# Side-chain substitutions in a minibinder for pyridoxamine 5'-phosphate oxidase

The binder covered a patch of β-strands on pyridoxamine 5'-phosphate oxidase, rich in small and nonpolar side chains and edged by loops. The binder itself had 75 residues arranged in three helices. Every structure and binding effect described here was computed, not measured.

Target sequence: MSTEEIRAIELLGRVSYGRVATSMRAMPFVAPARHIVTEGRVLLRMHRGLGYHRACNGSVVAYGADNFNSGAEQIWSVQFTGTAEIVEPTEEQLAAFGPEPRTVDDEPFEPVYMRIEPQFVTVHELDYSAGHPAGPADRPVELHSTDHSPEHPGEHSMGRHLHHVA

Starting binder: GVEEKITRFEELWEQAKNPNLSREEKIAIMAENYKLEKEVNVETFKGEGSSDATIQSYLDVGAIVHDARLKFVLQ

Backbone model:
């Protein structure tokens, strides 16, 4: 496992939620998911009521997670690709997912679980910590008050040439 | 129309999964598949009155999905 892959797995373990992306009828979509990391694989819990799990099952997906809204001075994002498969989680995995929401968009929550093995991984880390004099052009970026771009705009995860920097 | 492009997009995706194709053939098929995806997204969201910035956000997600699918068929 590469250094970047090891870092990505560590970072994914620090957060509980991410976003899965794939295509449905030539349209990209992004759906939220609760995740856990186990043995280098990502398990997702999603709400089945919107049918996004069907579009992901047996398909290649991208999954991303970040700490952009944490308020931390060291922020990061992880994105990876892999094939998603619907699975039945073990009791230990169910416990690791923790509590479920009561409803999603006013419908009772109905879980579906999917496994993804991370295959192509990108990690970005931004350090806003003190130790650099702030000039007018060096002001910190206010990430938690901006739009909801899933990843950095212009970033390409081109499988043909590995990771791109946005 | 848009529906015809969606149908062609899906056909190309199925063709790209054929294990008998060469790497170069798969790359060419996926390039056309990606072109159609972009056209469908632009036409659909412009028809709905979306801003250029919103359309670009969908194209950015589409690039991520395309990259994932390209890697899948080339492995």
């Amino acid at each position: 496992m590469s250094t970047e892959e090891i870092r990505a797995i560590e970072l994914l373990g620090r957060v509980s939620y991410g976003r899965v992306a794939t295509s449905m009828r030539a349209m990209p979509f992004v759906a939220p998911a609760r995740h856990i990391v186990t043995e280098g694989r990502v398990l997702l819990r999603m709400h089945r009521g919107l049918g996004y799990h069907r579009a992901c099952n047996g398909s290649v997906v991208a999954y991303g997670a970040d700490n952009f809204n944490s308020g931390a001075e060291q922020i990061w994002s992880v994105q990876f690709t892999g094939t998603a498969e619907i699975v039945e989680p073990t009791e230990e995995q169910l416990a690791a997912f923790g509590p479920e929401p009561r409803t999603v968009d006013d419908e009772p929550f109905e879980p579906v679980y999917m496994r993804i093995e991370p295959q192509f991984v990108t990690v970005h880390e931004l350090d806003y910590s003190a130790g650099h004099p702030a000039g007018p052009a060096d002001r910190p970026v206010e990430l938690h008050s901006t739009d909801h771009s899933p990843e950095h705009p212009g970033e390409h995860s081109m499988g043909r040439h590995l990771h791109h920097v946005a | 129309g848009v529906e015809e492009k969606i149908t062609r997009f899906e056909e190309l995706w199925e063709q790209a999964k054929n294990p008998n194709l060469s790497r170069e053939e798969k790359i060419a098929i996926m390039a056309e598949n990606y072109k159609l995806e972009k056209e469908v997204n632009v036409e659909t969201f412009k028809g709905e009155g979306s801003s250029d910035a919103t359309i670009q956000s969908y194209l950015d997600v589409g690039a991520i999905v395309h990259d994932a699918r390209l890697k899948f068929v080339l492995q």

Binder helix 1 met the target's Arg25 and Ala26, helix 2 covered Ala26 through Pro28, and helix 3 crossed the strands toward Phe120. Each design was made from the best one so far, called the parent.

## Val40 to Met, Leu70 to Glu, Phe72 to Lys

With methionine in place of Val40, glutamate in place of Leu70 and lysine in place of Phe72, the design ranked lower. Val40 had rested on target Ala26 and Phe72 on target Val60, while Leu70 lacked a steady partner. No reliable pose emerged, though a charge beside Val60 may have been unfavorable.

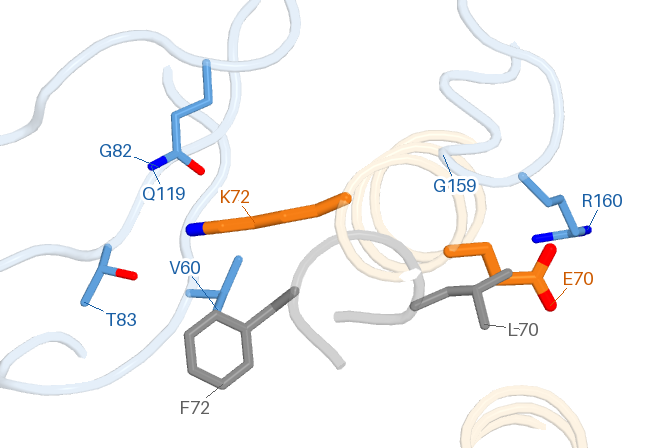
Lys72 and Glu70 overlaid on the parent's pose near target Val60 and Gln119, with old side chains gray, new ones orange and target residues blue. These views use one predicted model apiece and draw its polar contacts as dashes; the text follows the consensus of the predictions, so the two can differ.

## Phe9 to Ile, Leu70 to Phe

Predicted affinity fell with isoleucine in place of Phe9 and phenylalanine in place of Leu70. Only Phe9 had made steady contact, with target Ala26. The new binder's placement was uncertain, leaving the cause open.

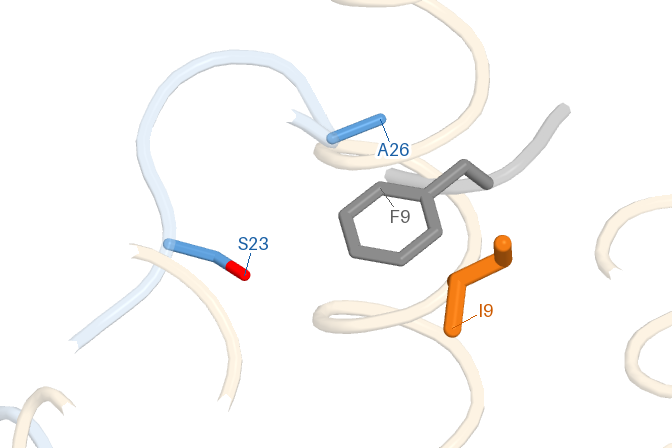
Isoleucine replacing Phe9, overlaid on the parent's pose near target Ser23 and Ala26.

## Phe72 to Val

Valine in place of Phe72 was expected to enhance affinity, and was carried forward. It kept the contact with target Val60 and added Gln119, while the binder shifted and its Asn41 lost target Pro28. The smaller side chain may have let helix 3 settle differently.

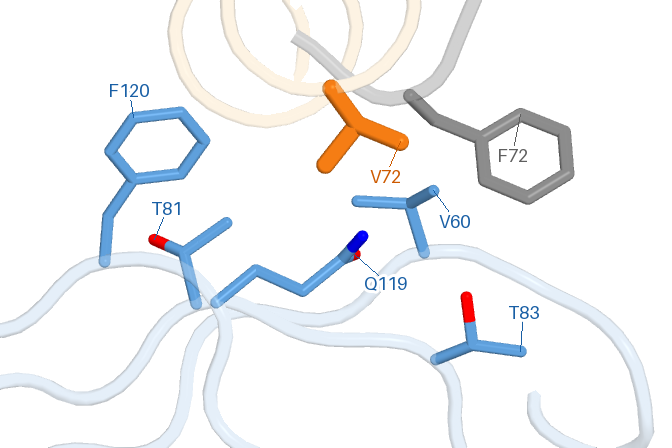
Valine replacing Phe72 near target Val60 and Gln119.

## Arg8 to Gln, Val65 to Ile

Glutamine in place of Arg8 and isoleucine in place of Val65 were expected to hurt greatly. Arg8 had no steady partner, whereas Val65 had sat against target Ala21 and Thr22. An extra carbon might have crowded that strand, but the pose was unreliable and neither substitution was tested alone.

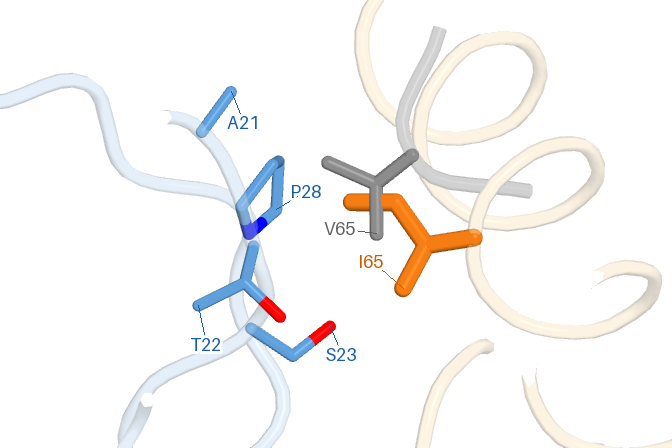
Isoleucine replacing Val65 near target Ala21 and Thr22.

## Arg69 to His

Histidine in place of Arg69 ranked lower. The arginine had leaned on target Val60, which a shorter ring might not reach, although the new complex was too uncertain to confirm this.

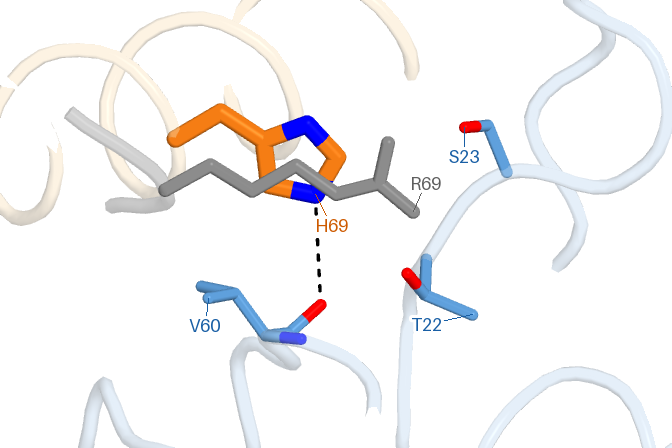
Histidine replacing Arg69 near target Thr22, Ser23 and Val60.

## Val40 to Glu, Phe45 to Met, Tyr58 to Lys

Predicted affinity fell sharply with glutamate in place of Val40, methionine in place of Phe45 and lysine in place of Tyr58. The old residues had met target Ala26, Met27 and, faintly, Pro28, respectively. No convincing pose remained, perhaps because two charges now bordered this nonpolar stretch.

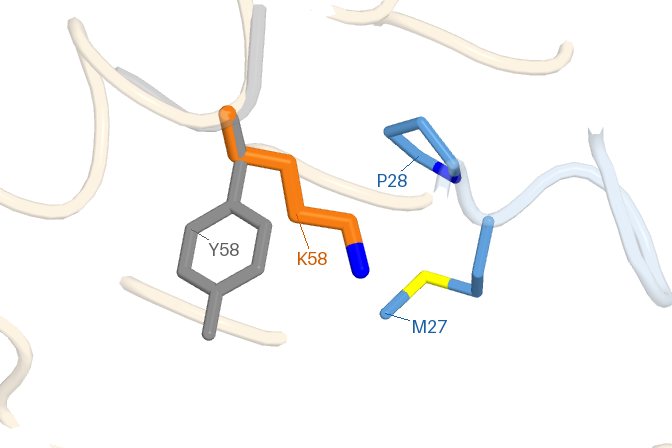
Lysine replacing Tyr58, overlaid on the parent's pose near target Met27 and Pro28.

## Glu10 to Tyr, Val72 to Ser, Gln75 to Glu

The design with tyrosine in place of Glu10, serine in place of Val72 and glutamate in place of Gln75 ranked far lower. Glu10 had grazed target Arg25, and Val72 had covered target Val60 and Gln119. Gln75 had hydrogen-bonded to that glutamine and touched target Phe120. Any of these contacts could have suffered, and the new arrangement was unresolved.

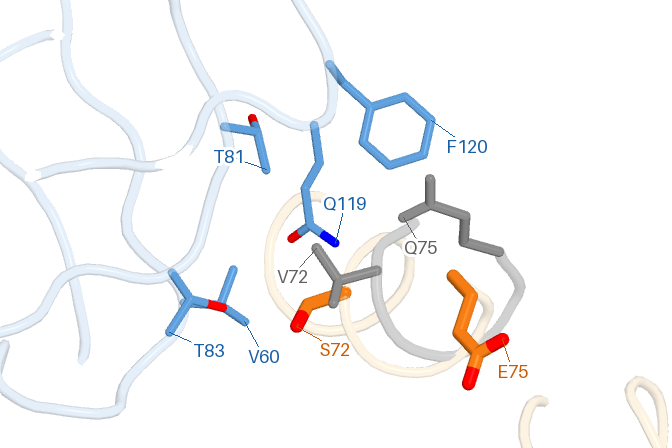
Ser72 and Glu75 overlaid on the parent's pose near target Val60, Gln119 and Phe120.

## Ile6 to Phe

Phenylalanine in place of Ile6 was expected to reduce affinity greatly. Isoleucine had lain against target Arg25, the salt-bridge partner of binder Glu3. The design could not be placed reliably; the ring may have been too bulky there.

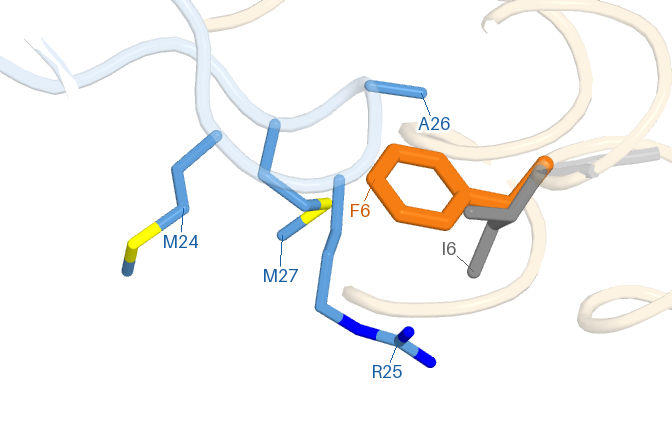
Phenylalanine replacing Ile6, overlaid on the parent's pose near target Arg25.

## Phe9 to Val, Glu37 to Arg, Asn41 to Phe

Valine in place of Phe9, arginine in place of Glu37 and phenylalanine in place of Asn41 together ranked far lower. All three old residues had met target Ala26, Glu37 only lightly and Asn41 through a hydrogen bond to its backbone. Larger side chains on helix 2 may have crowded this loop, but no trustworthy pose was obtained.

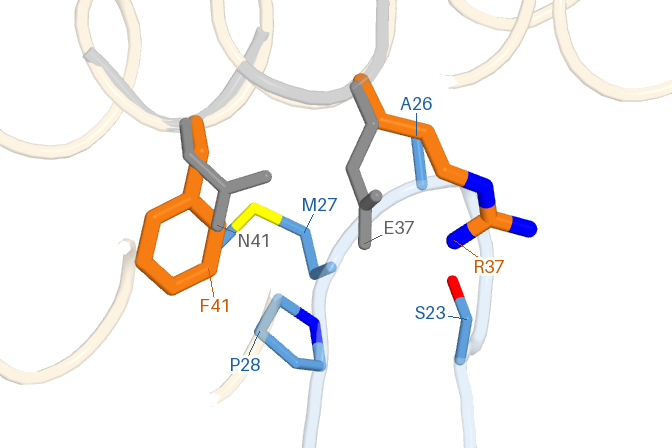
Phe41 and Arg37 overlaid on the parent's pose near target Ala26, Met27 and Pro28.

## Phe9 to Ala, Asn41 to Ile, Val72 to Phe

With alanine in place of Phe9, isoleucine in place of Asn41 and phenylalanine in place of Val72, predicted affinity rose sharply, and this design became the parent. Ile41 gave up the hydrogen bond but lay against target Met27 and Pro28. Ala9 only brushed target Ala26, against which binder Glu37 now settled. Phe72 kept target Val60 but lost Gln119.

Because Phe72 restored the starting residue, the advantage over the start belonged to Ala9 and Ile41, separately or together. A smaller side chain beside the loop and a nonpolar one over the methionine and proline plausibly made a closer fit.

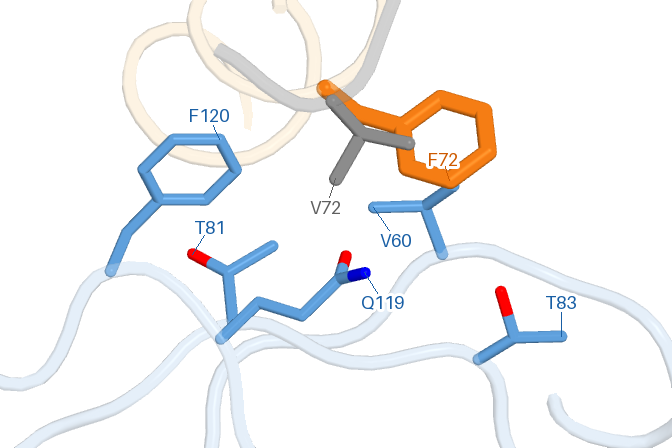
Phenylalanine replacing Val72 near target Val60 and Gln119.

## Asp60 to Ala

Alanine in place of binder Asp60 left predicted affinity about unchanged and was not kept. Neither side chain engaged the target steadily.

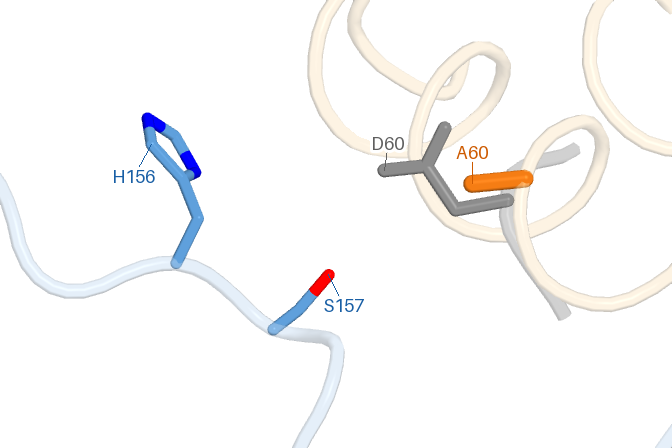
Alanine replacing Asp60 near target His156 and Ser157.

## Glu10 to Lys

Lysine in place of Glu10 was expected to hurt considerably. Glutamate had only skimmed target Arg25, and lysine found no steady partner. Since charges act at a distance, the reversal may have turned attraction into repulsion.

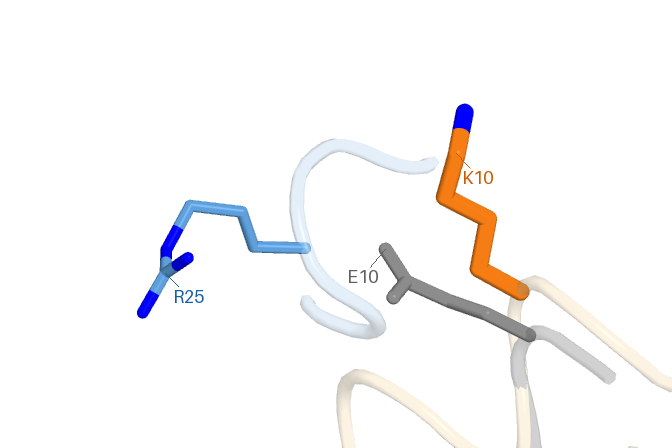
Lysine replacing Glu10 near target Arg25.

## Tyr58 to Asn, Val65 to Gln, Lys71 to Glu

Asparagine in place of Tyr58, glutamine in place of Val65 and glutamate in place of Lys71 ranked far lower. Tyr58 had contacted target Met27, Val65 target Ala21 and Thr22, and Lys71 target Phe120. The replacements probably suited these largely nonpolar partners poorly, though their positions were uncertain.

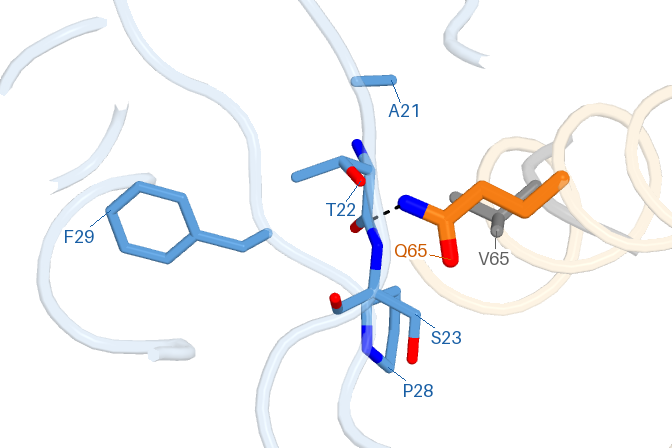
Glutamine replacing Val65 near target Ala21 and Thr22.

## Gln75 to Thr

Predicted affinity fell steeply with threonine in place of Gln75. The terminal glutamine had rested on target Phe120; threonine held no steady contact, and the binder moved. The shorter side chain apparently lacked the reach to anchor this end.

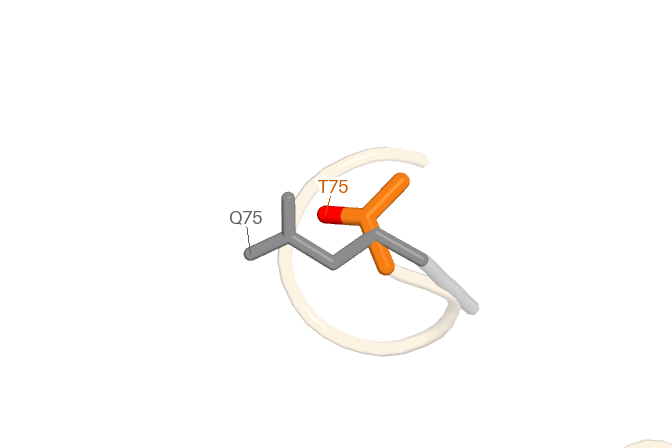
Threonine replacing Gln75, with the parent overlaid on the new pose and no target residue close enough to draw.

## Phe45 to Leu, Ser57 to Phe

Leucine in place of Phe45 and phenylalanine in place of Ser57 were expected to help, and both were carried forward. Position 45 lost its contact with target Met27. Whereas Ser57 had grazed target Arg160, Phe57 lay against target Met158. Aromatic rings pair well with methionine, but neither substitution was tested alone.

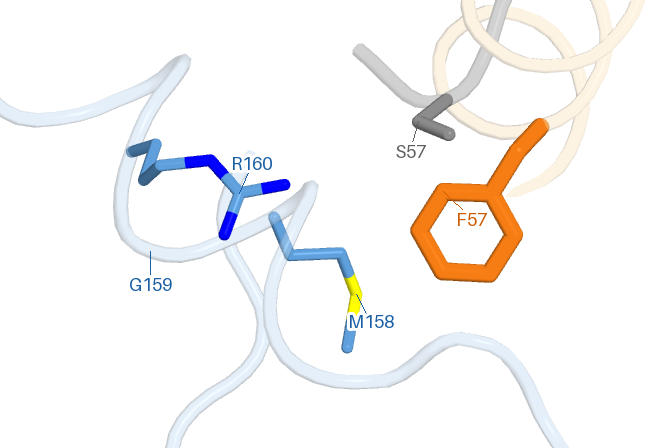
Phenylalanine replacing Ser57 near target Met158 and Arg160.

## Phe57 to Ser, Val61 to Ala

Serine in place of Phe57 and alanine in place of Val61 ranked about level with the parent, which was retained. Ser57 lost target Met158, and Ala61 kept target Pro28 but lost Val30. The contacts did not explain this tolerance, which cautioned against crediting Phe57 alone for the preceding gain.

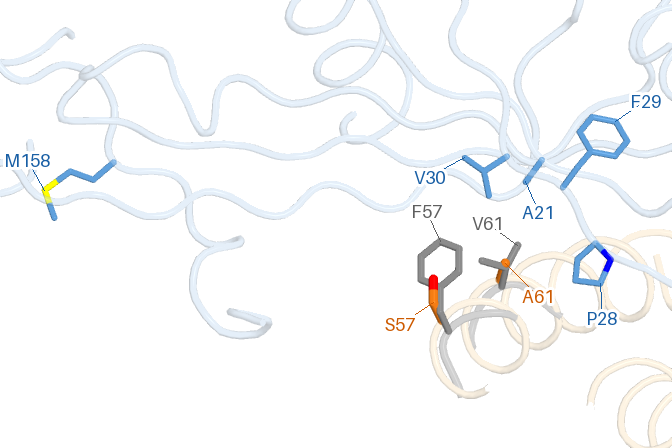
Ala61 and Ser57 near target Pro28, Val30 and Met158.

## The best design and what the predictions favored

The best design carried Ala9, Ile41, Leu45 and Phe57. It ranked far higher than the start, with a confidently modelled interface.

Final binder: GVEEKITRAEELWEQAKNPNLSREEKIAIMAENYKLEKEVIVETLKGEGSSDATIQFYLDVGAIVHDARLKFVLQ

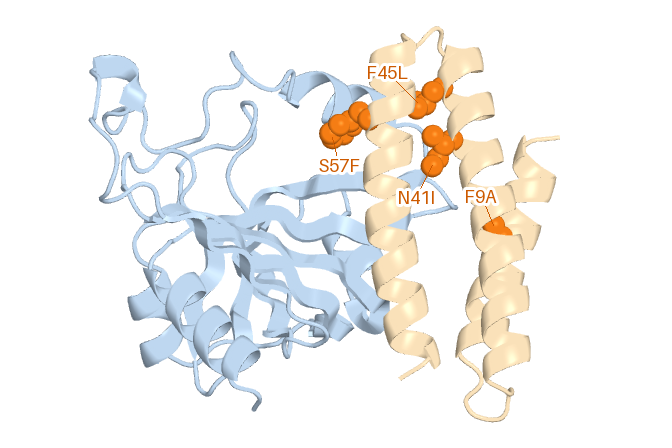
The final complex, with the target pale blue, the binder pale orange and side chains that differ from the start as orange spheres.

Around target Arg25, the predictions favored acidic Glu3 and Glu10 alongside aliphatic Ile6. Over target Ala26 through Pro28, they favored compact nonpolar Val40 and Ile41 combined with small Ala9, supported by Glu37, Thr44 and Tyr58.

Across the strands, the favored binder set small nonpolar Val61, Val65 and Ala68 against the surface, and gathered Trp13, Arg69 and Phe72 around target Val60. Position 72 accepted either nonpolar residue tried, with valine ranking higher in the only direct comparison. Long side chains at binder positions 71 and 75 reached target Phe120, whereas contact with target Met158 appeared dispensable.

The clearest things to avoid, each tested alone, were phenylalanine at binder position 6, lysine at 10, histidine at 69 and threonine at 75. Combined substitutions argued more tentatively against enlarging Val65 or adding charges over the target's nonpolar patches.